# Shaping a minibinder against a Leptolyngbya boryana protein

A lone phenylalanine stands among the aliphatic and acidic side chains of a surface patch on the target, the uncharacterized 14.6 kDa protein in the sodA1 3' region of Leptolyngbya boryana. An 81-residue minibinder faces this patch with two helices. All structures and effects on binding described here are computational predictions, not measurements.

Target sequence: MQTLAQMDILVVDDDPDTRDLLRFMLEDEGAIVTVAPNAKEALSLLERELPKLLVSDVAMPEMDGFELIGRVRELPKGETLPAIALTAYAREEDRQAALRSGFNDYLTKPVDPLELIRLVQQYCLAFPPDA

Starting binder: STVRITIRFEGDDPEQLRQAVEWIRRFAEYLGLDVEVRVEGDTVTIEIRGLSPAQAKAIRAYVEWIADYLGLEVRVEIEED

Here is the predicted structure of the unmutated complex.
Amino acid sequence: MQTLAQMDILVVDDDPDTRDLLRFMLEDEGAIVTVAPNAKEALSLLERELPKLLVSDVAMPEMDGFELIGRVRELPKGETLPAIALTAYAREEDRQAALRSGFNDYLTKPVDPLELIRLVQQYCLAFPPDA
Amino acid sequence: STVRITIRFEGDDPEQLRQAVEWIRRFAEYLGLDVEVRVEGDTVTIEIRGLSPAQAKAIRAYVEWIADYLGLEVRVEIEED
């Protein structure tokens, strides 16, 4: 059963193996996945068209995920784009920093596939697009 | 055709080895695959059969993620089943 059929998702992570793994998990559920290897390329894609959901690593070189989400929230219709942070840090401070920076939720690495799919589905289906 | 993946973790901390096995077992169960586990001293060997090449690539990436996170030594072999 494909729980994410036809959902456009942008995945941002500087590690190619992580990008491939996340793409596999999401596409296995029917999502249409676009990947970006860094925040600058992610912003270029986002300025052209917003996905249903952004999933972004936090720890990236040059522009990290906190700066990325800050810029996303300044884009037209970017204030309401659902966004999930991926973090290697499980400390409470790191989790709260992701939420304060503008992400709607977070996942810790290594990512549990069932938790990823459930959280992605929650945000893709709960946030209807603006008219 | 299907492939088989063989994963060997080595580490001094039995709890980290057990945790690595648990994460791989959960992912394999998500994919509907059976897992065989052997423990020999500070080495754990995990074998999963019947994978598509795409599934094997995903499991390899996940395994490497776990090894990095826990600081474990890991070797991964993929062979035709």

On binder helix 1, Phe27 lies against target Leu21, Met25 and Pro113, while Arg26 pairs with target Asp112. Helix 2 runs past target Phe24 toward target Asp17 and the loop around Pro110. Each round mutates the working design, the best variant so far.

## Round 1: Trp65→Tyr

Relative to the starting design, Trp65→Tyr is predicted to weaken the interaction. The tryptophan, on helix 2, spans target Thr18, Leu21, Lys109, Pro110 and Val111. With tyrosine the binder cannot be placed reliably, so there are no new contacts to explain the loss. Trp65 stays.

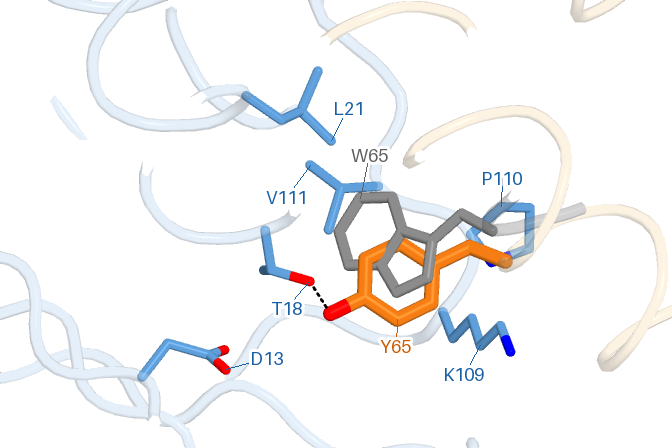
Trp65→Tyr, with the old side chain gray, the new one orange, and target residues including Thr18, Leu21 and Pro110 blue. Here and below, any dashes link polar atoms that lie close in one sampled model; the text goes by what most predictions agree on, which may be fewer bonds.

## Round 2: Trp23→Ile

The computed effect of Trp23→Ile on binding is negative. Trp23, on helix 1, rests against target Pro110, and the mutant has no dependable binding geometry. Aromatic faces stack well on proline rings, an arrangement that isoleucine probably cannot reproduce. Trp23 is retained.

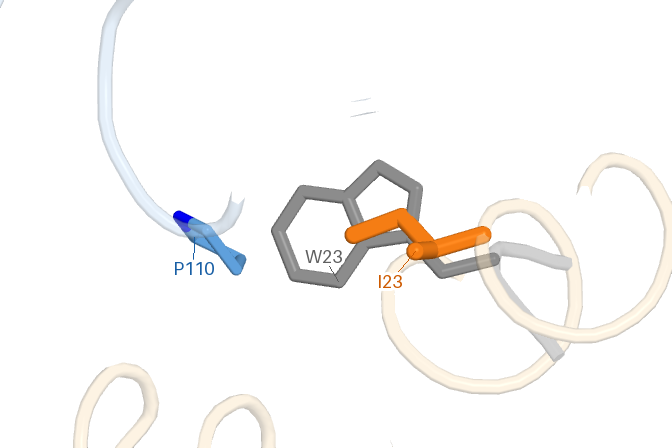
Trp23→Ile beside target Pro110.

## Round 3: Trp65→Ile

Upon Trp65→Ile, the complex is predicted to form far more readily. Isoleucine keeps target Thr18 and Leu21, adds Asp17, and releases the target loop from Lys109 to Val111. Binder Tyr62 also loses target Met25, and binder Ile66 loses target Pro110.

Broader contact is therefore not always better. Since tyrosine is also smaller than tryptophan yet fares worse, a compact aliphatic shape probably suits this stretch of target helix better than a ring does. Ile65 enters the working design.

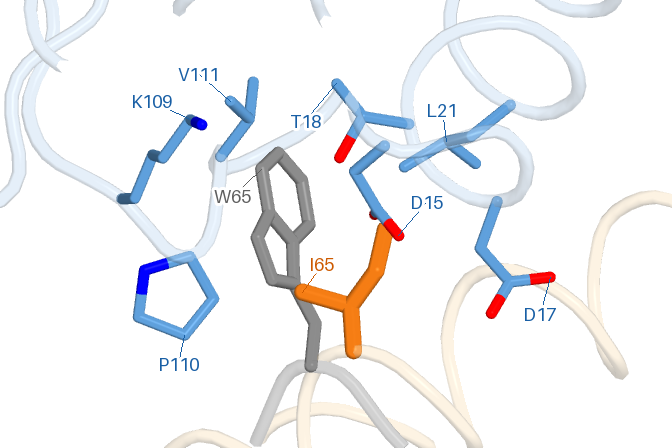
Trp65→Ile with target residues including Asp17, Thr18, Leu21 and Pro110.

## Round 4: Ala58→Met + Tyr62→Pro

Calculations indicate that Ala58→Met + Tyr62→Pro strongly disfavors complex formation. Beforehand, Ala58 touches target Phe24, while Tyr62 touches target Leu21 and hydrogen-bonds to the backbone of target Val111. Afterward, the binder's placement is uncertain. Proline may distort helix 2, and methionine may crowd the interface, but their effects cannot be separated. Neither is kept.

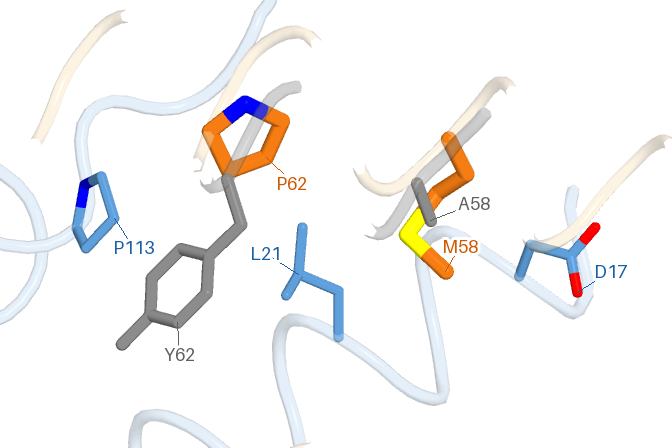
Ala58→Met + Tyr62→Pro with target Asp17, Leu21 and Pro113.

## Round 5: Gln55→Tyr

Compared with the working design, Gln55→Tyr makes the modelled interaction weaker. Either side chain reaches target Phe24 from helix 2, but with tyrosine, binder Ala54 loses that ring and binder Tyr62 loses its hydrogen bond. Binder Arg26 also approaches the like charge of target Arg118. The bulkier residue may nudge the whole binder out of position. Gln55 remains.

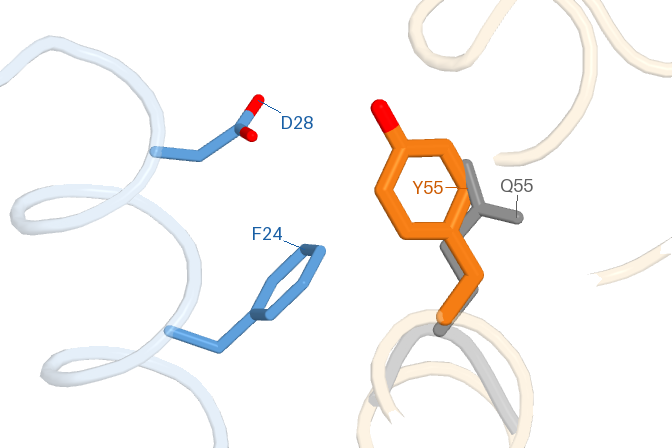
Gln55→Tyr with target Phe24 and Asp28.

## Round 6: Tyr62→Phe + Ile65→Lys

The predicted effect of Tyr62→Phe + Ile65→Lys is strongly negative. Phe62 meets target Leu21, Val111 and Pro113 but lacks the hydroxyl for the hydrogen bond. Lys65 trades isoleucine's packing for a salt bridge to target Asp15. Helix 1 gains polar contacts, while binder Ala54 and Ala61 lose target Phe24 and Asp17, respectively. The new polar contacts may be poor compensation for lost packing, though neither mutation can be blamed alone. Both are dropped.

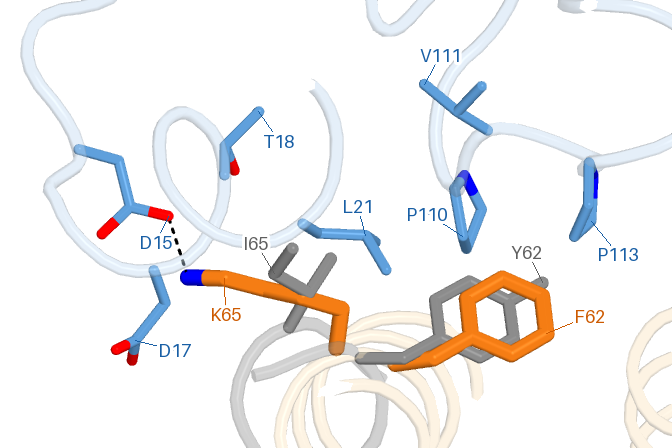
Tyr62→Phe + Ile65→Lys with target residues including Asp15, Leu21, Val111 and Pro113.

## Round 7: Tyr62→Trp + Asp68→Arg

With Tyr62→Trp + Asp68→Arg, the complex is expected to form more readily. Trp62 gives up the hydrogen bond but keeps target Leu21 and spreads across target Pro110, Val111, Asp112 and Pro113. Farther along helix 2, Asp68 has no lasting partner, whereas Arg68 forms salt bridges with target Asp15 and Asp17. The wider ring, the complementary charge or both could account for the gain. Both are carried forward.

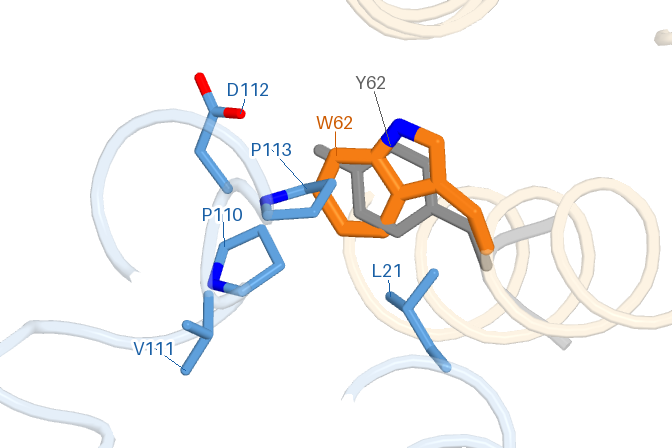
Tyr62→Trp with target Leu21 and Pro110 through Pro113.

## Round 8: Phe27→Leu + Leu31→Trp + Gln55→Val

By calculation, Phe27→Leu + Leu31→Trp + Gln55→Val heavily disfavors the complex. All three original residues touch target Phe24, and Phe27 also reaches target Leu21, Met25 and Pro113. No trustworthy arrangement emerges for the mutant. Reshaping several sides of the cradle around one ring may spoil its fit, even with hydrophobic replacements. The working design is unchanged.

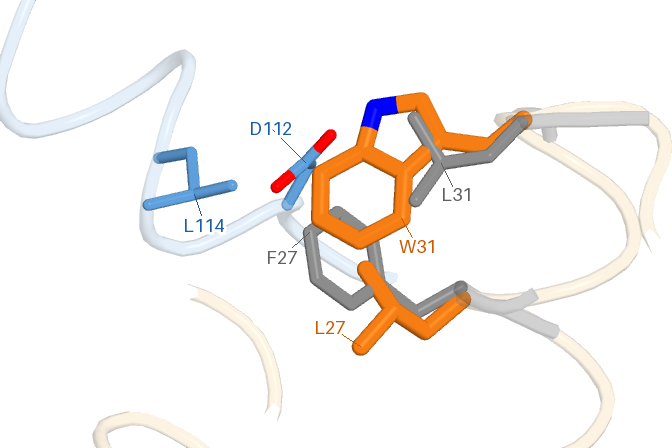
Phe27→Leu + Leu31→Trp with target Asp112 and Leu114.

## Round 9: Phe27→Ile + Ala54→Arg + Glu64→Arg

Relative to the working design, Phe27→Ile + Ala54→Arg + Glu64→Arg strengthens the predicted interaction. Ile27 keeps target Met25 and Pro113, leaves Leu21 and Phe24, and gains Leu114. On helix 2, Arg54 preserves contact with target Phe24 and adds a salt bridge to target Glu27. Arg64 replaces an acid beside target Asp17 with a salt-bridging partner. Better charge matching is a plausible reason, although the repacking may also contribute. All three join the working design.

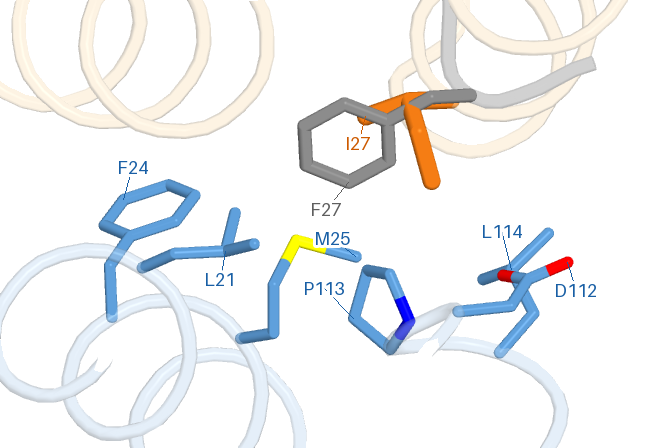
Phe27→Ile with target residues including Phe24, Met25, Pro113 and Leu114.

## Round 10: Arg54→Ala + Trp62→Arg + Arg64→Glu

The modelled effect of Arg54→Ala + Trp62→Arg + Arg64→Glu on binding is sharply negative. The binder docks differently, with Ala54 and Glu64 making no steady contact. Arg62 leaves tryptophan's site, lying against target Phe24 and Met25 and pairing with target Asp28 and Glu29. A charge probably suits the original, largely nonpolar site poorly, but the lost salt bridges at binder positions 54 and 64 confound that reading. The set is discarded.

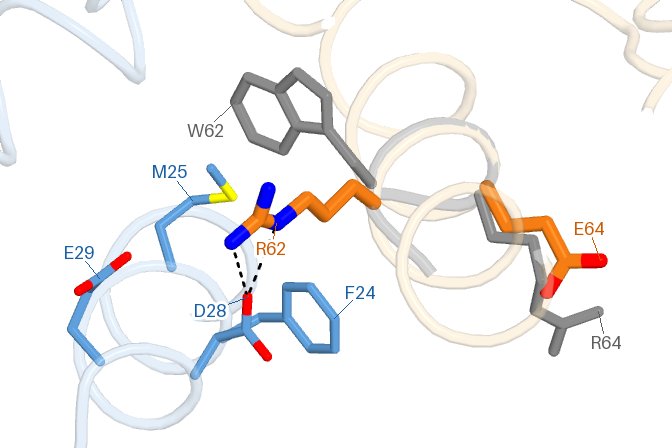
Trp62→Arg + Arg64→Glu with target Phe24, Met25, Asp28 and Glu29.

## Round 11: Arg54→Ala + Ala58→Lys + Arg64→Glu

Upon Arg54→Ala + Ala58→Lys + Arg64→Glu, the complex is predicted to form much less readily. The binder again shifts, and its positions 54 and 64 disengage. Whereas Ala58 sits against target Phe24, Lys58 pairs with target Asp28. A long side chain may not fit beside the ring, though position 58 is not tested alone. None is adopted.

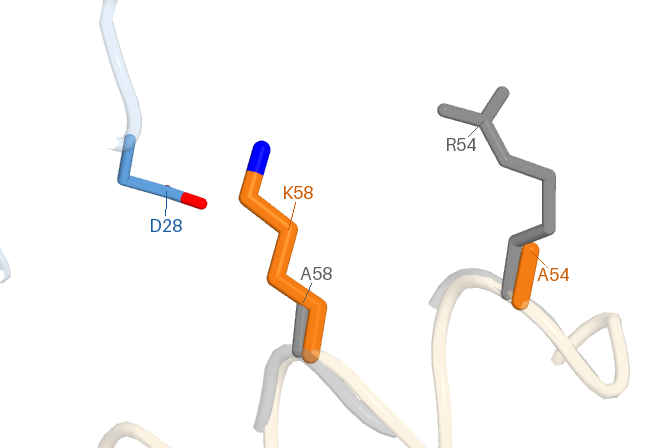
Arg54→Ala + Ala58→Lys with target Asp28.

## Round 12: Tyr30→Ser + Arg54→Ala + Arg64→Glu

Calculations indicate that Tyr30→Ser + Arg54→Ala + Arg64→Glu greatly disfavors association. Tyr30, on helix 1, lies against target Met25, Glu29 and Leu114 and hydrogen-bonds to that glutamate. The mutant has no well-defined placement. Serine is probably too short to substitute, but the removal of both arginines could also explain the decline. The working design stands.

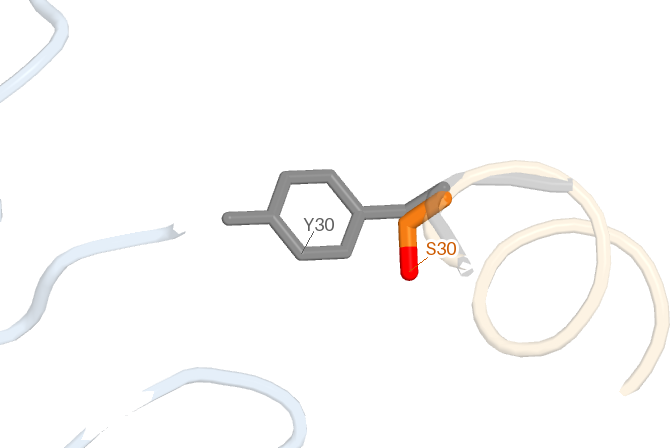
Close-up of Tyr30→Ser on the binder.

## Round 13: Arg64→Asn + Arg68→Gln

Against the working design, Arg64→Asn + Arg68→Gln leaves the predicted interaction about as strong. Asn64 still touches target Asp17, Gln68 has no persistent partner, and the salt bridges to target Asp15 and Asp17 disappear. Binder Ile65 regains target Leu21, while binder Arg26 loses target Leu114.

These bridges thus appear dispensable, perhaps because water competes for them. Avoiding acids here may matter more than supplying positive charges. With no clear gain, the working design keeps both arginines.

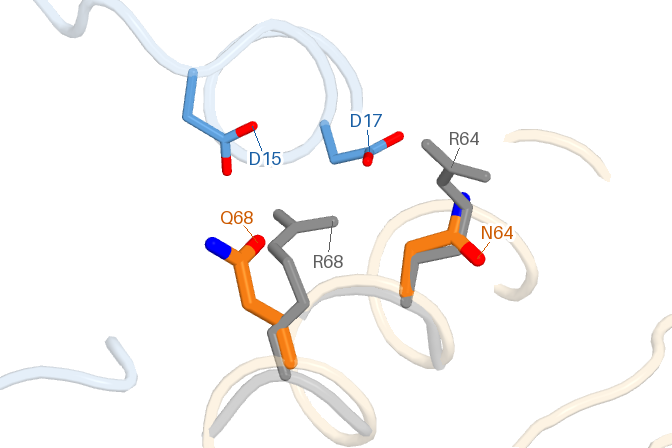
Arg64→Asn + Arg68→Gln with target Asp15 and Asp17.

## Round 14: Arg26→Phe + Arg54→Ala + Arg64→Glu

The computed effect of Arg26→Phe + Arg54→Ala + Arg64→Glu is strongly negative. Arg26 pairs with target Asp112 and touches target Leu114, whereas the mutant cannot be positioned with confidence. Removing positive charges from both helices plausibly worsens the match to this acidic surface, but each mutation's share is unknown. All three are rejected.

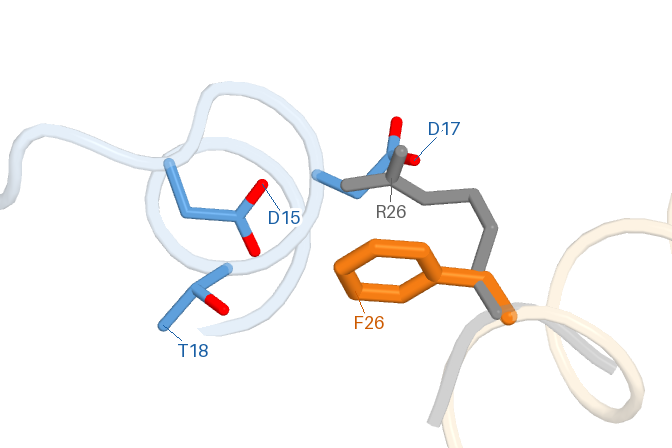
Arg26→Phe with target Asp15, Asp17 and Thr18.

## The resulting design and what the target wants

The best design is that of round 9, which carries Phe27→Ile + Ala54→Arg + Tyr62→Trp + Glu64→Arg + Trp65→Ile + Asp68→Arg. Its interface is confidently modelled, and its predicted binding is far better than that of the start.

Final binder: STVRITIRFEGDDPEQLRQAVEWIRRIAEYLGLDVEVRVEGDTVTIEIRGLSPRQAKAIRAWVRIIARYLGLEVRVEIEED

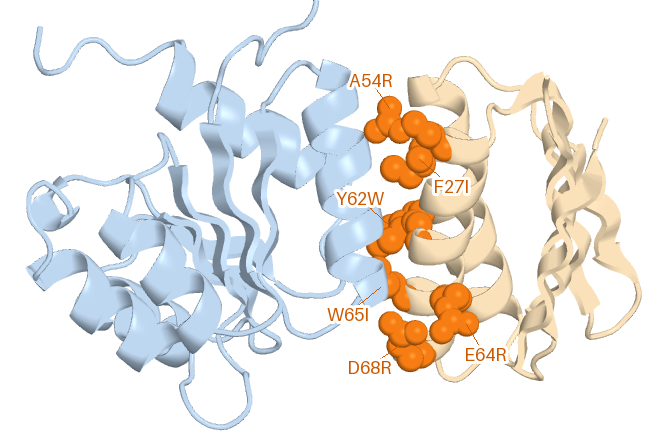
The whole final complex, with the target pale blue, the binder pale orange, and side chains that differ from the start as orange spheres.

The predictions favor a closely fitted hydrophobic center. Single mutations give the clearest preferences on the binder: isoleucine over an aromatic at 65, tryptophan over isoleucine at 23, and glutamine over tyrosine at 55. Combined mutations suggest, less firmly, a broad aromatic at 62 along the target's proline-bearing loop, Ile27 and Tyr30 over target Met25 and Leu114, and Leu31 and a small Ala58 around target Phe24.

At the acidic rim, the favored designs place binder Arg26 and Arg54 opposite target Asp112 and Glu27, while binder positions 64 and 68 accept arginines or neutral amides. The predictions argue against variants that crowd target Phe24, put proline in the middle of helix 2, bring charges into binder positions 58, 62 or 65, or return an acid to the neighborhood of target Asp17.